Client: How does a binder grip a surface where acidic side chains, which are costly to take out of water, lie among greasy ones? My target is a bacterial polymerase beta nucleotidyltransferase domain-containing protein.

Target sequence: MPYGLTDKTLAAITLAISQQPKITKAILYGSRAKGNYHTGSDIDLTLIGDDLTVKDLFQLEEAIDALYLPYLFDLSIYTQLTNPELQSHIDRHGITLFTR

Starting minibinder, 94 residues: SAEARKARAVALVEAAFDPNLSPEERERVRKEIEEFIKARREEAKRTESEEEAVELLRLARYFKLVLRNVFGEYDPKVREAVREKVLAYLARLQ

The predicted pose of the binder on its target:
């Protein structure tokens, strides 16, 4: 169970991301990427793509809502992150779940 | 109750986007939103219904979106888009 998630769950998340044409990469970070997660840990994802806006984020959020998964997703756009320590963590420990 | 939770949620979102809050009022609202999120996460752990747990976590996620986009960055267009999205979601809750 990679990152504490079933292969079915990962495939569903990856498929939802792949259907958003402006997204070119999605990176898992946080405890699930570091390996220090627990059952209730969030799914932290940051998105890279062509001129992504908050409207693009909302489209992915709606697609993830449709999966009906019992996880709290924390979704962000990588270029809009302002915390250098968070960006460094993502750069060092992030796991690419999807790339186009 | 679900009705009381919905009314509280709407009030918190409206307060979060009020441009006239003092810094003290903004900090109080931020803390209330953080507690609202925490309460939903704890309810989701305790409920026997997977369906209810999913809905509680979805509500918490929308409030994390408010927290990230209202109290950290002041782009008016992004803030308005977040406000519209979250209020529309809350209006659909049953």
């Amino acid at each position: 169970m990679p990152y504490g998630l079933t292969d079915k769950t990962l495939a569903a998340i990856t498929l939802a991301i792949s259907q958003q044409p402006k997204i070119t990469k999605a990176i898992l970070y946080g405890s699930r990427a570091k390996g220090n997660y627990h059952t209730g840990s969030d799914i932290d994802l940051t998105l890279i793509g062509d001129d992504l806006t908050v409207k693009d984020l909302f489209q992915l959020e709606e697609a993830i809502d449709a999966l009906y998964l019992p996880y709290l997703f924390d979704l962000s756009i990588y270029t809009q992150l302002t915390n250098p320590e968070l960006q460094s963590h993502i750069d060092r420990h992030g796991i690419t779940l999807f790339t186009r | 109750s679900a009705e009381a939770r919905k009314a509280r949620a709407v009030a918190l979102v409206e307060a979060a986007f009020d441009p006239n809050l003092s810094p003290e009022e903004r900090e109080r609202v931020r803390k209330e939103i953080e507690e609202f999120i925490k309460a939903r996460r704890e309810e989701a752990k305790r409920t026997e219904s997977e369906e209810e747990a999913v809905e509680l976590l979805r509500l918490a996620r929308y409030f994390k979106l408010v927290l990230r986009n209202v109290f950290g960055e002041y782009d008016p267009k992004v803030r308005e888009a977040v406000r519209e999205k979250v209020l529309a979601y809350l209006a659909r809750l049953q």

Consultant: The starting design lays its third helix across the site, offering basic residues to the acids and aliphatic ones to the hydrophobic patches. All structures and outcomes here are computed predictions, with no measurements behind them. Each mutant is built on and compared with the reference, meaning the best design so far. Residues are the binder's unless I call them the target's.

Client: Is the V54Q mutant a stronger binder than the starting design?

Consultant: No, it is predicted to be weaker. Val54, on helix 3, rests against the target's Tyr68 and Pro70. With glutamine, no reliable complex emerges, perhaps because this design depends on that small hydrophobic contact.

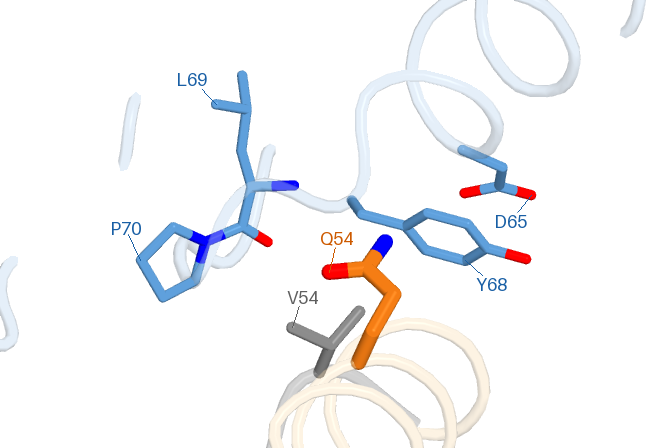
V54Q beside target Asp65, Tyr68, Leu69 and Pro70, with the old side chain gray, the new one orange and target residues blue. Throughout, dashed lines are the polar contacts of just the one model drawn; a bond that most other predictions lack is treated as absent in the text.

Client: Is R61P harmful or helpful?

Consultant: Harmful, the prediction suggests. Arg61 forms salt bridges with target Glu61 and Asp65 and touches target Phe73. The mutant's placement is uncertain; proline removes the charge and probably distorts helix 3.

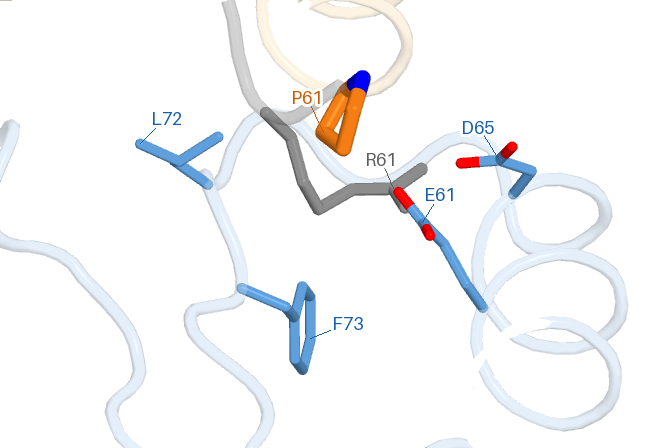
R61P with target Glu61, Asp65, Leu72 and Phe73.

Client: Is E73T a gain-of-affinity replacement?

Consultant: Yes, predicted affinity improves greatly, and this becomes the reference. Neither residue at this loop position holds a steady contact with the target, so contacts don't explain it. Shedding a negative charge near an acidic surface may help.

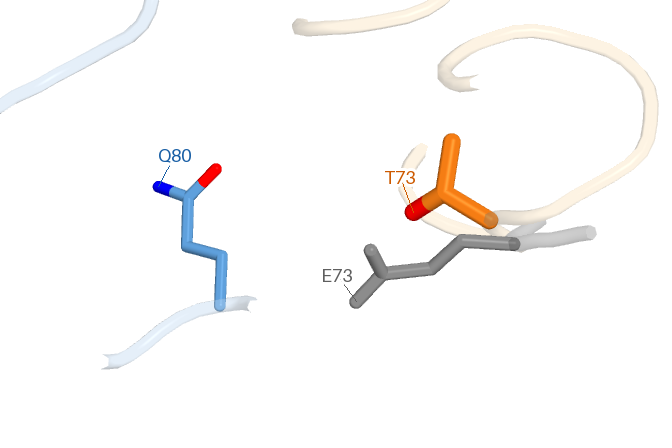
E73T with target Gln80.

Client: How does L57Y stack up against the reference?

Consultant: Far behind it in predicted binding. Leu57, on helix 3, nestles against target Pro70, Tyr71 and Leu72. Tyrosine leaves the docking unresolved, possibly because its ring is too large there.

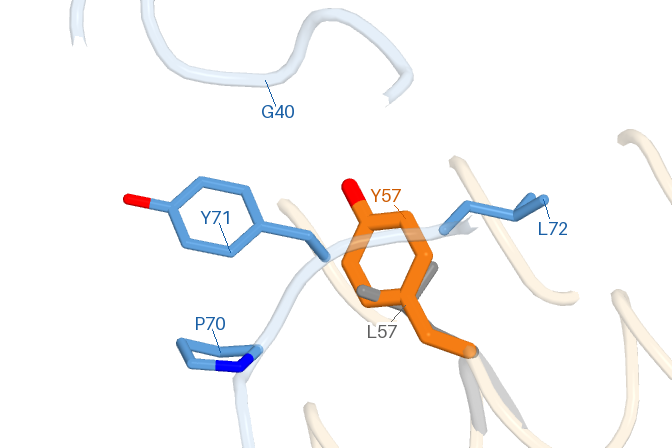
L57Y laid onto the earlier design's pose, by target Gly40, Pro70, Tyr71 and Leu72.

Client: Quick check on R58A: gain, loss, or wash?

Consultant: A large predicted loss. Arg58, on helix 3, holds target Asp65 through a salt bridge and a hydrogen bond to its backbone. Alanine's methyl group can supply neither, and the mutant finds no dependable binding position.

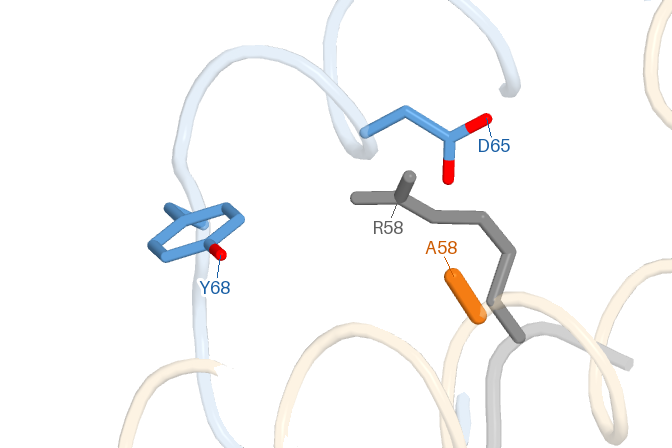
R58A with target Asp65 and Tyr68.

Client: Is the binder improved by E50W?

Consultant: It appears so, by a wide computed margin, and Trp50 is kept. Glu50, on helix 3, touches only target Pro70. Tryptophan spreads over target Tyr68, Leu69 and Pro70 and hydrogen-bonds to that tyrosine's backbone. Covering this hydrophobic loop plausibly outweighs Arg68 losing touch with target Ser76.

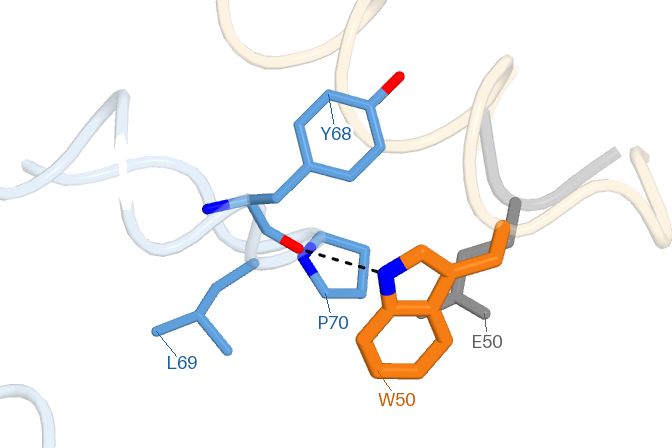
E50W with target Tyr68, Leu69 and Pro70.

Client: Is the R41K mutant a stronger binder than the reference?

Consultant: No, equivalent as modelled, so Arg41 stays. From helix 2, either residue pairs with target Asp42 and leans on target Leu72, suggesting that a positive charge on a flexible stalk suffices. Arg68 also regains its contact with target Ser76.

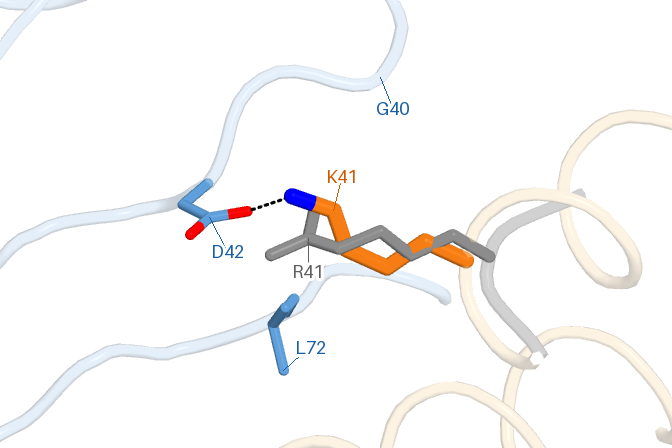
R41K with target Gly40, Asp42 and Leu72.

Client: Does L57V harm or help?

Consultant: It harms predicted binding severely. Valine touches target Pro70, Tyr71 and Leu72 just as leucine does, so the contacts offer no explanation. Its shorter, beta-branched shape may fit less snugly or suit the helix less well.

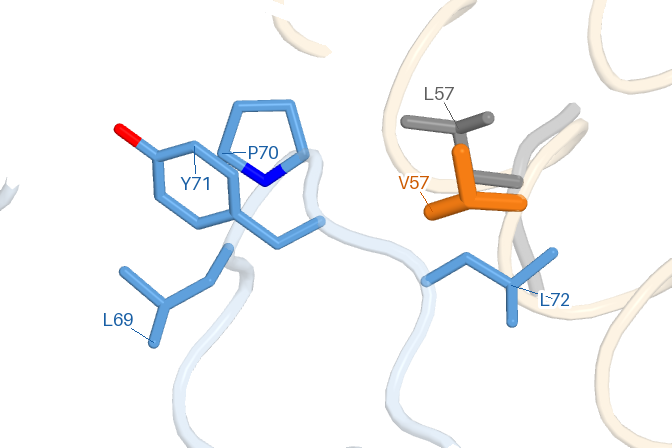
L57V with target Leu69, Pro70, Tyr71 and Leu72.

Client: Does R68H raise affinity?

Consultant: No, it sharply reduces predicted affinity. Arg68, on helix 3, makes a salt bridge with Asp74 on a target strand. Histidine, shorter and mostly neutral, only grazes that acid, which likely accounts for the drop.

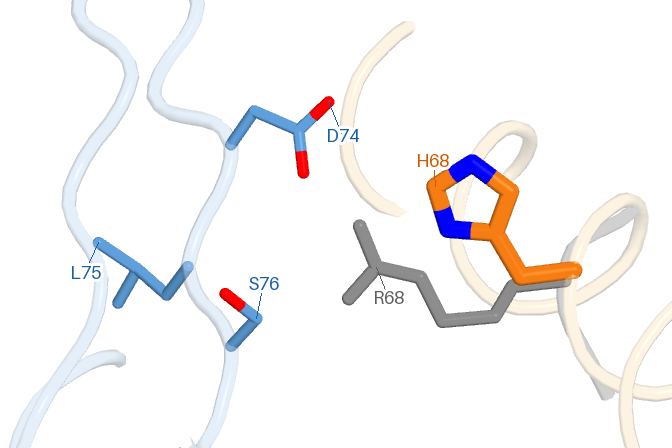
R68H with target Asp74, Leu75 and Ser76.

Client: How does R61H compare with the reference on binding?

Consultant: Behind it, by prediction. Histidine hydrogen-bonds to target Glu61 and the backbone of target Phe73, but arginine's salt bridges to target Glu61 and Asp65 disappear. Neutral bonds seem a poor exchange between those acids.

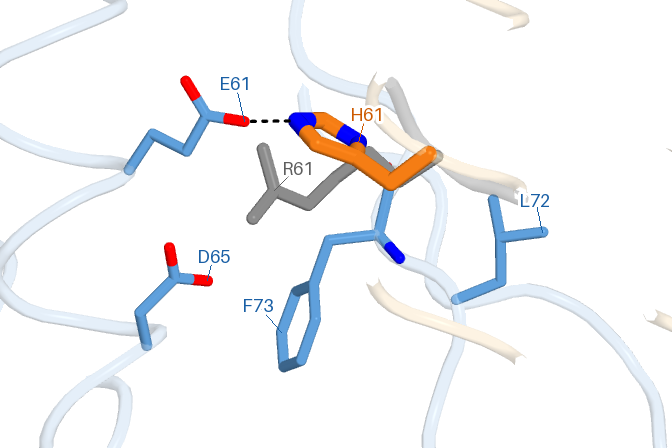
R61H with target Glu61, Asp65, Leu72 and Phe73.

Client: And V54W: gain, loss, or wash?

Consultant: A heavy loss, as computed. Val54 now sits against target Tyr68, Leu69 and Pro70, while the mutant has no convincing bound arrangement. A second tryptophan one helical turn from Trp50 may crowd that loop.

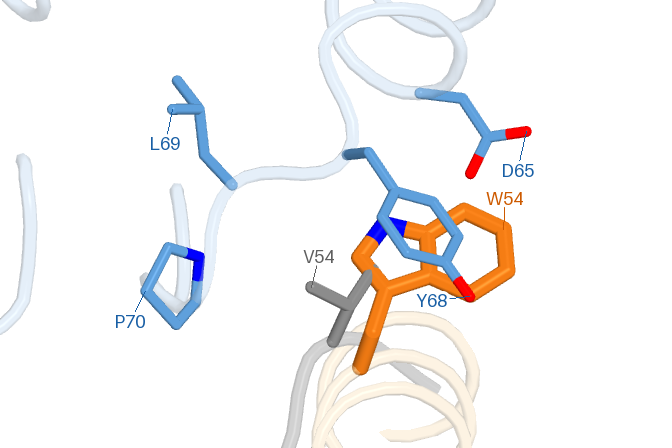
V54W with target Asp65, Tyr68, Leu69 and Pro70.

Client: Is the binder improved by R58K?

Consultant: It appears not; predicted binding is about the same, and Arg58 remains. Lysine keeps the salt bridge and packing with target Asp65 but drops the backbone hydrogen bond. Taken with the alanine result, this suggests that charge and reach matter most.

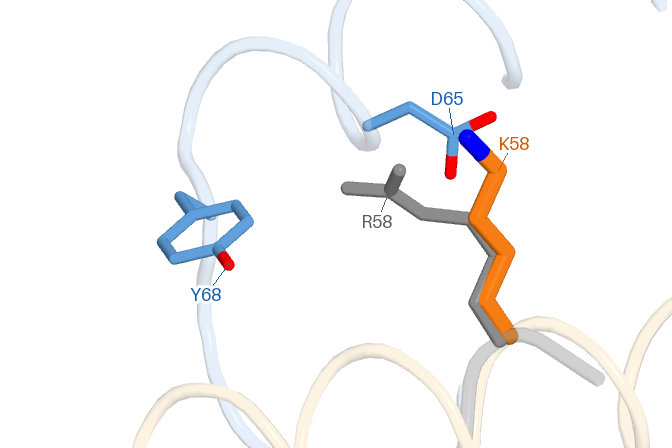
R58K with target Asp65 and Tyr68.

Client: Is R41Y+L57I+K85R a stronger binder than the reference?

Consultant: No, it is expected to be much weaker. In the reference, Arg41 pairs with target Asp42, Leu57 meets target Pro70 through Leu72, and Lys85, on helix 4, engages target Phe58 and Glu62. The mutant cannot be placed reliably. Lost charge at 41 or beta-branching at 57 could contribute, but no replacement can be singled out.

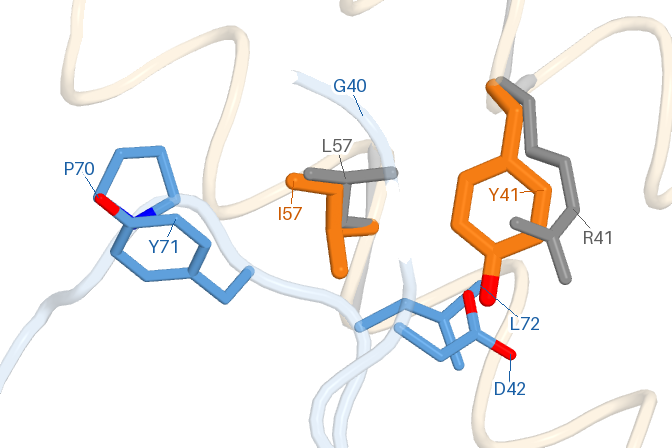
R41Y and L57I laid onto the earlier design's pose, by target Asp42, Pro70, Tyr71 and Leu72.

Client: Is V54Q+Y62K+K85Y harmful or helpful?

Consultant: Helpful, according to the prediction, and all three carry forward. Gln54 gives up some of valine's packing but hydrogen-bonds to the backbone of target Tyr68 and Leu69. On helix 3, Tyr62 only brushes target Glu62 and Asp65, whereas Lys62 forms salt bridges with target Glu61 and Asp65. Tyr85 keeps lysine's contact with target Phe58, adds target Glu61, and swaps the salt bridge to target Glu62 for a hydrogen bond.

Nearby, Arg61 gains bonds to the backbone of target Leu69 and Tyr71, while Trp50 and Leu57 lose some hold on that loop. The credit can't be divided. V54Q alone sets the starting design back, so its effect may depend on its neighbours, or the other two may compensate.

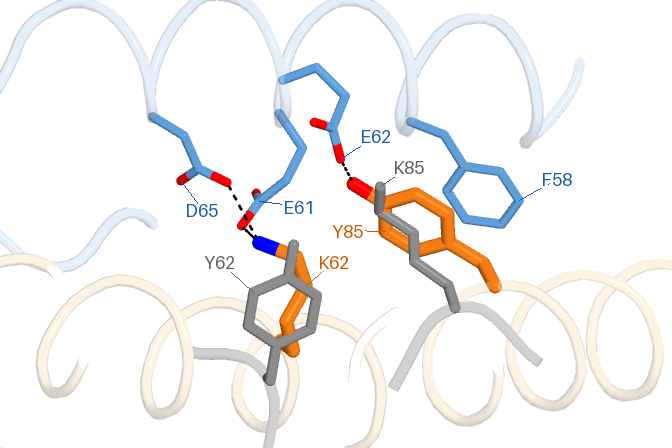
K85Y and Y62K with target Phe58, Glu61, Glu62 and Asp65.

Client: Is N69L a gain-of-affinity replacement?

Consultant: Yes, modelled affinity improves, giving a new reference. Asn69, on helix 3, hydrogen-bonds to the backbone of target Leu75; leucine instead makes a hydrophobic contact with the target's Leu57. Thr73 now reaches target Thr82 and Asn83, and Tyr74 reaches target Ser76. These additions seem to outweigh some lost packing on target Leu72 and Asp74.

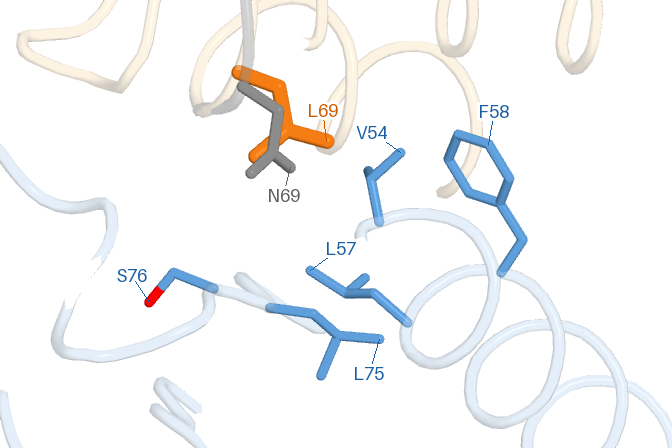
N69L with target Val54, Leu57, Phe58, Leu75 and Ser76.

Client: Where does Y74S stand against the reference?

Consultant: Behind it in computed binding. From the binder's loop, Tyr74 lies against target Ser76, Gln80 and Leu81 and hydrogen-bonds with target Ile77, Gln80 and Thr82. Serine makes no lasting contact, and Thr73 loses its grip too, so the ring probably anchors the loop.

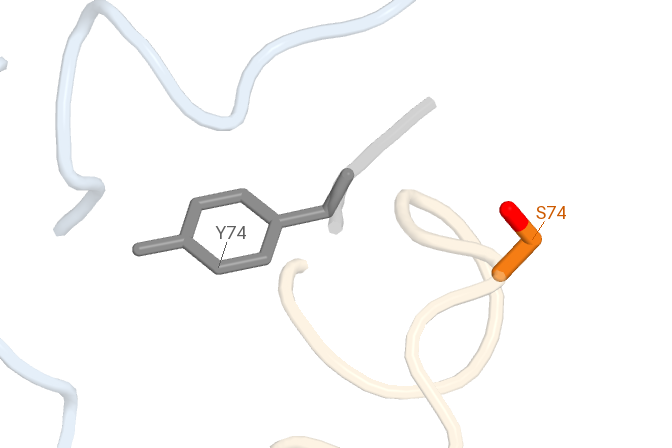
Y74S, with the old binder laid onto the new pose.

Client: Quick check on Q54Y: gain, loss, or wash?

Consultant: A large predicted loss. Tyrosine keeps glutamine's bond to the backbone of target Tyr68 and adds packing on target Leu69, but Trp50 loses its contact with target Tyr68. As with V54W, two large rings may be competing for one patch.

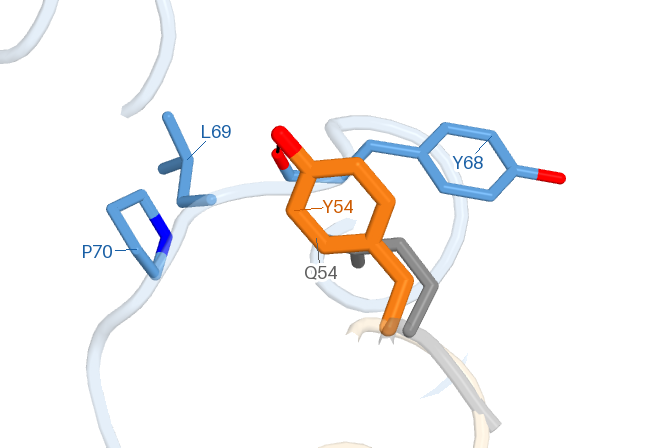
Q54Y with target Tyr68, Leu69 and Pro70.

Client: Which design comes out best overall?

Consultant: The one carrying E50W+V54Q+Y62K+N69L+E73T+K85Y. It is predicted to bind far better than the start, with a confidently modelled interface.

Final sequence: SAEARKARAVALVEAAFDPNLSPEERERVRKEIEEFIKARREEAKRTESWEEAQELLRLARKFKLVLRLVFGTYDPKVREAVREYVLAYLARLQ

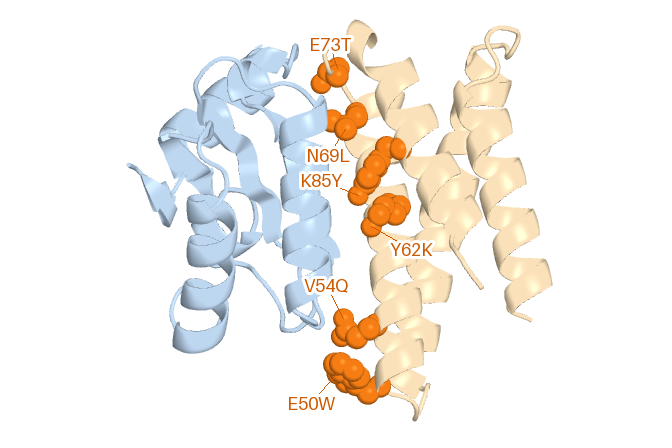
The final complex, with the target pale blue, the binder pale orange and side chains that differ from the start as orange spheres.

Client: So what does this target want from a binder?

Consultant: The predictions favor long, positive side chains facing its acids: Arg41 and Lys64 at target Asp42, Arg58, Arg61 and Lys62 around target Glu61 and Asp65, and Arg68 at target Asp74. Lysine serves about equally well at 41 and 58.

Around those charges, they favor closely fitted packing. Trp50 and Leu57 cover the target's loop at Tyr68 and Pro70, Leu69 meets the target's Leu57, and Tyr85 lies on target Phe58, though its benefit is only seen in combination. Position 54 takes valine, or glutamine in the company of Lys62 and Tyr85. The binder's loop does best with threonine at 73 and tyrosine at 74.

They argue against large aromatics at 54, tyrosine or valine at 57, glutamate at 73 and serine at 74, and against giving up the charge and reach of positions 58, 61 and 68.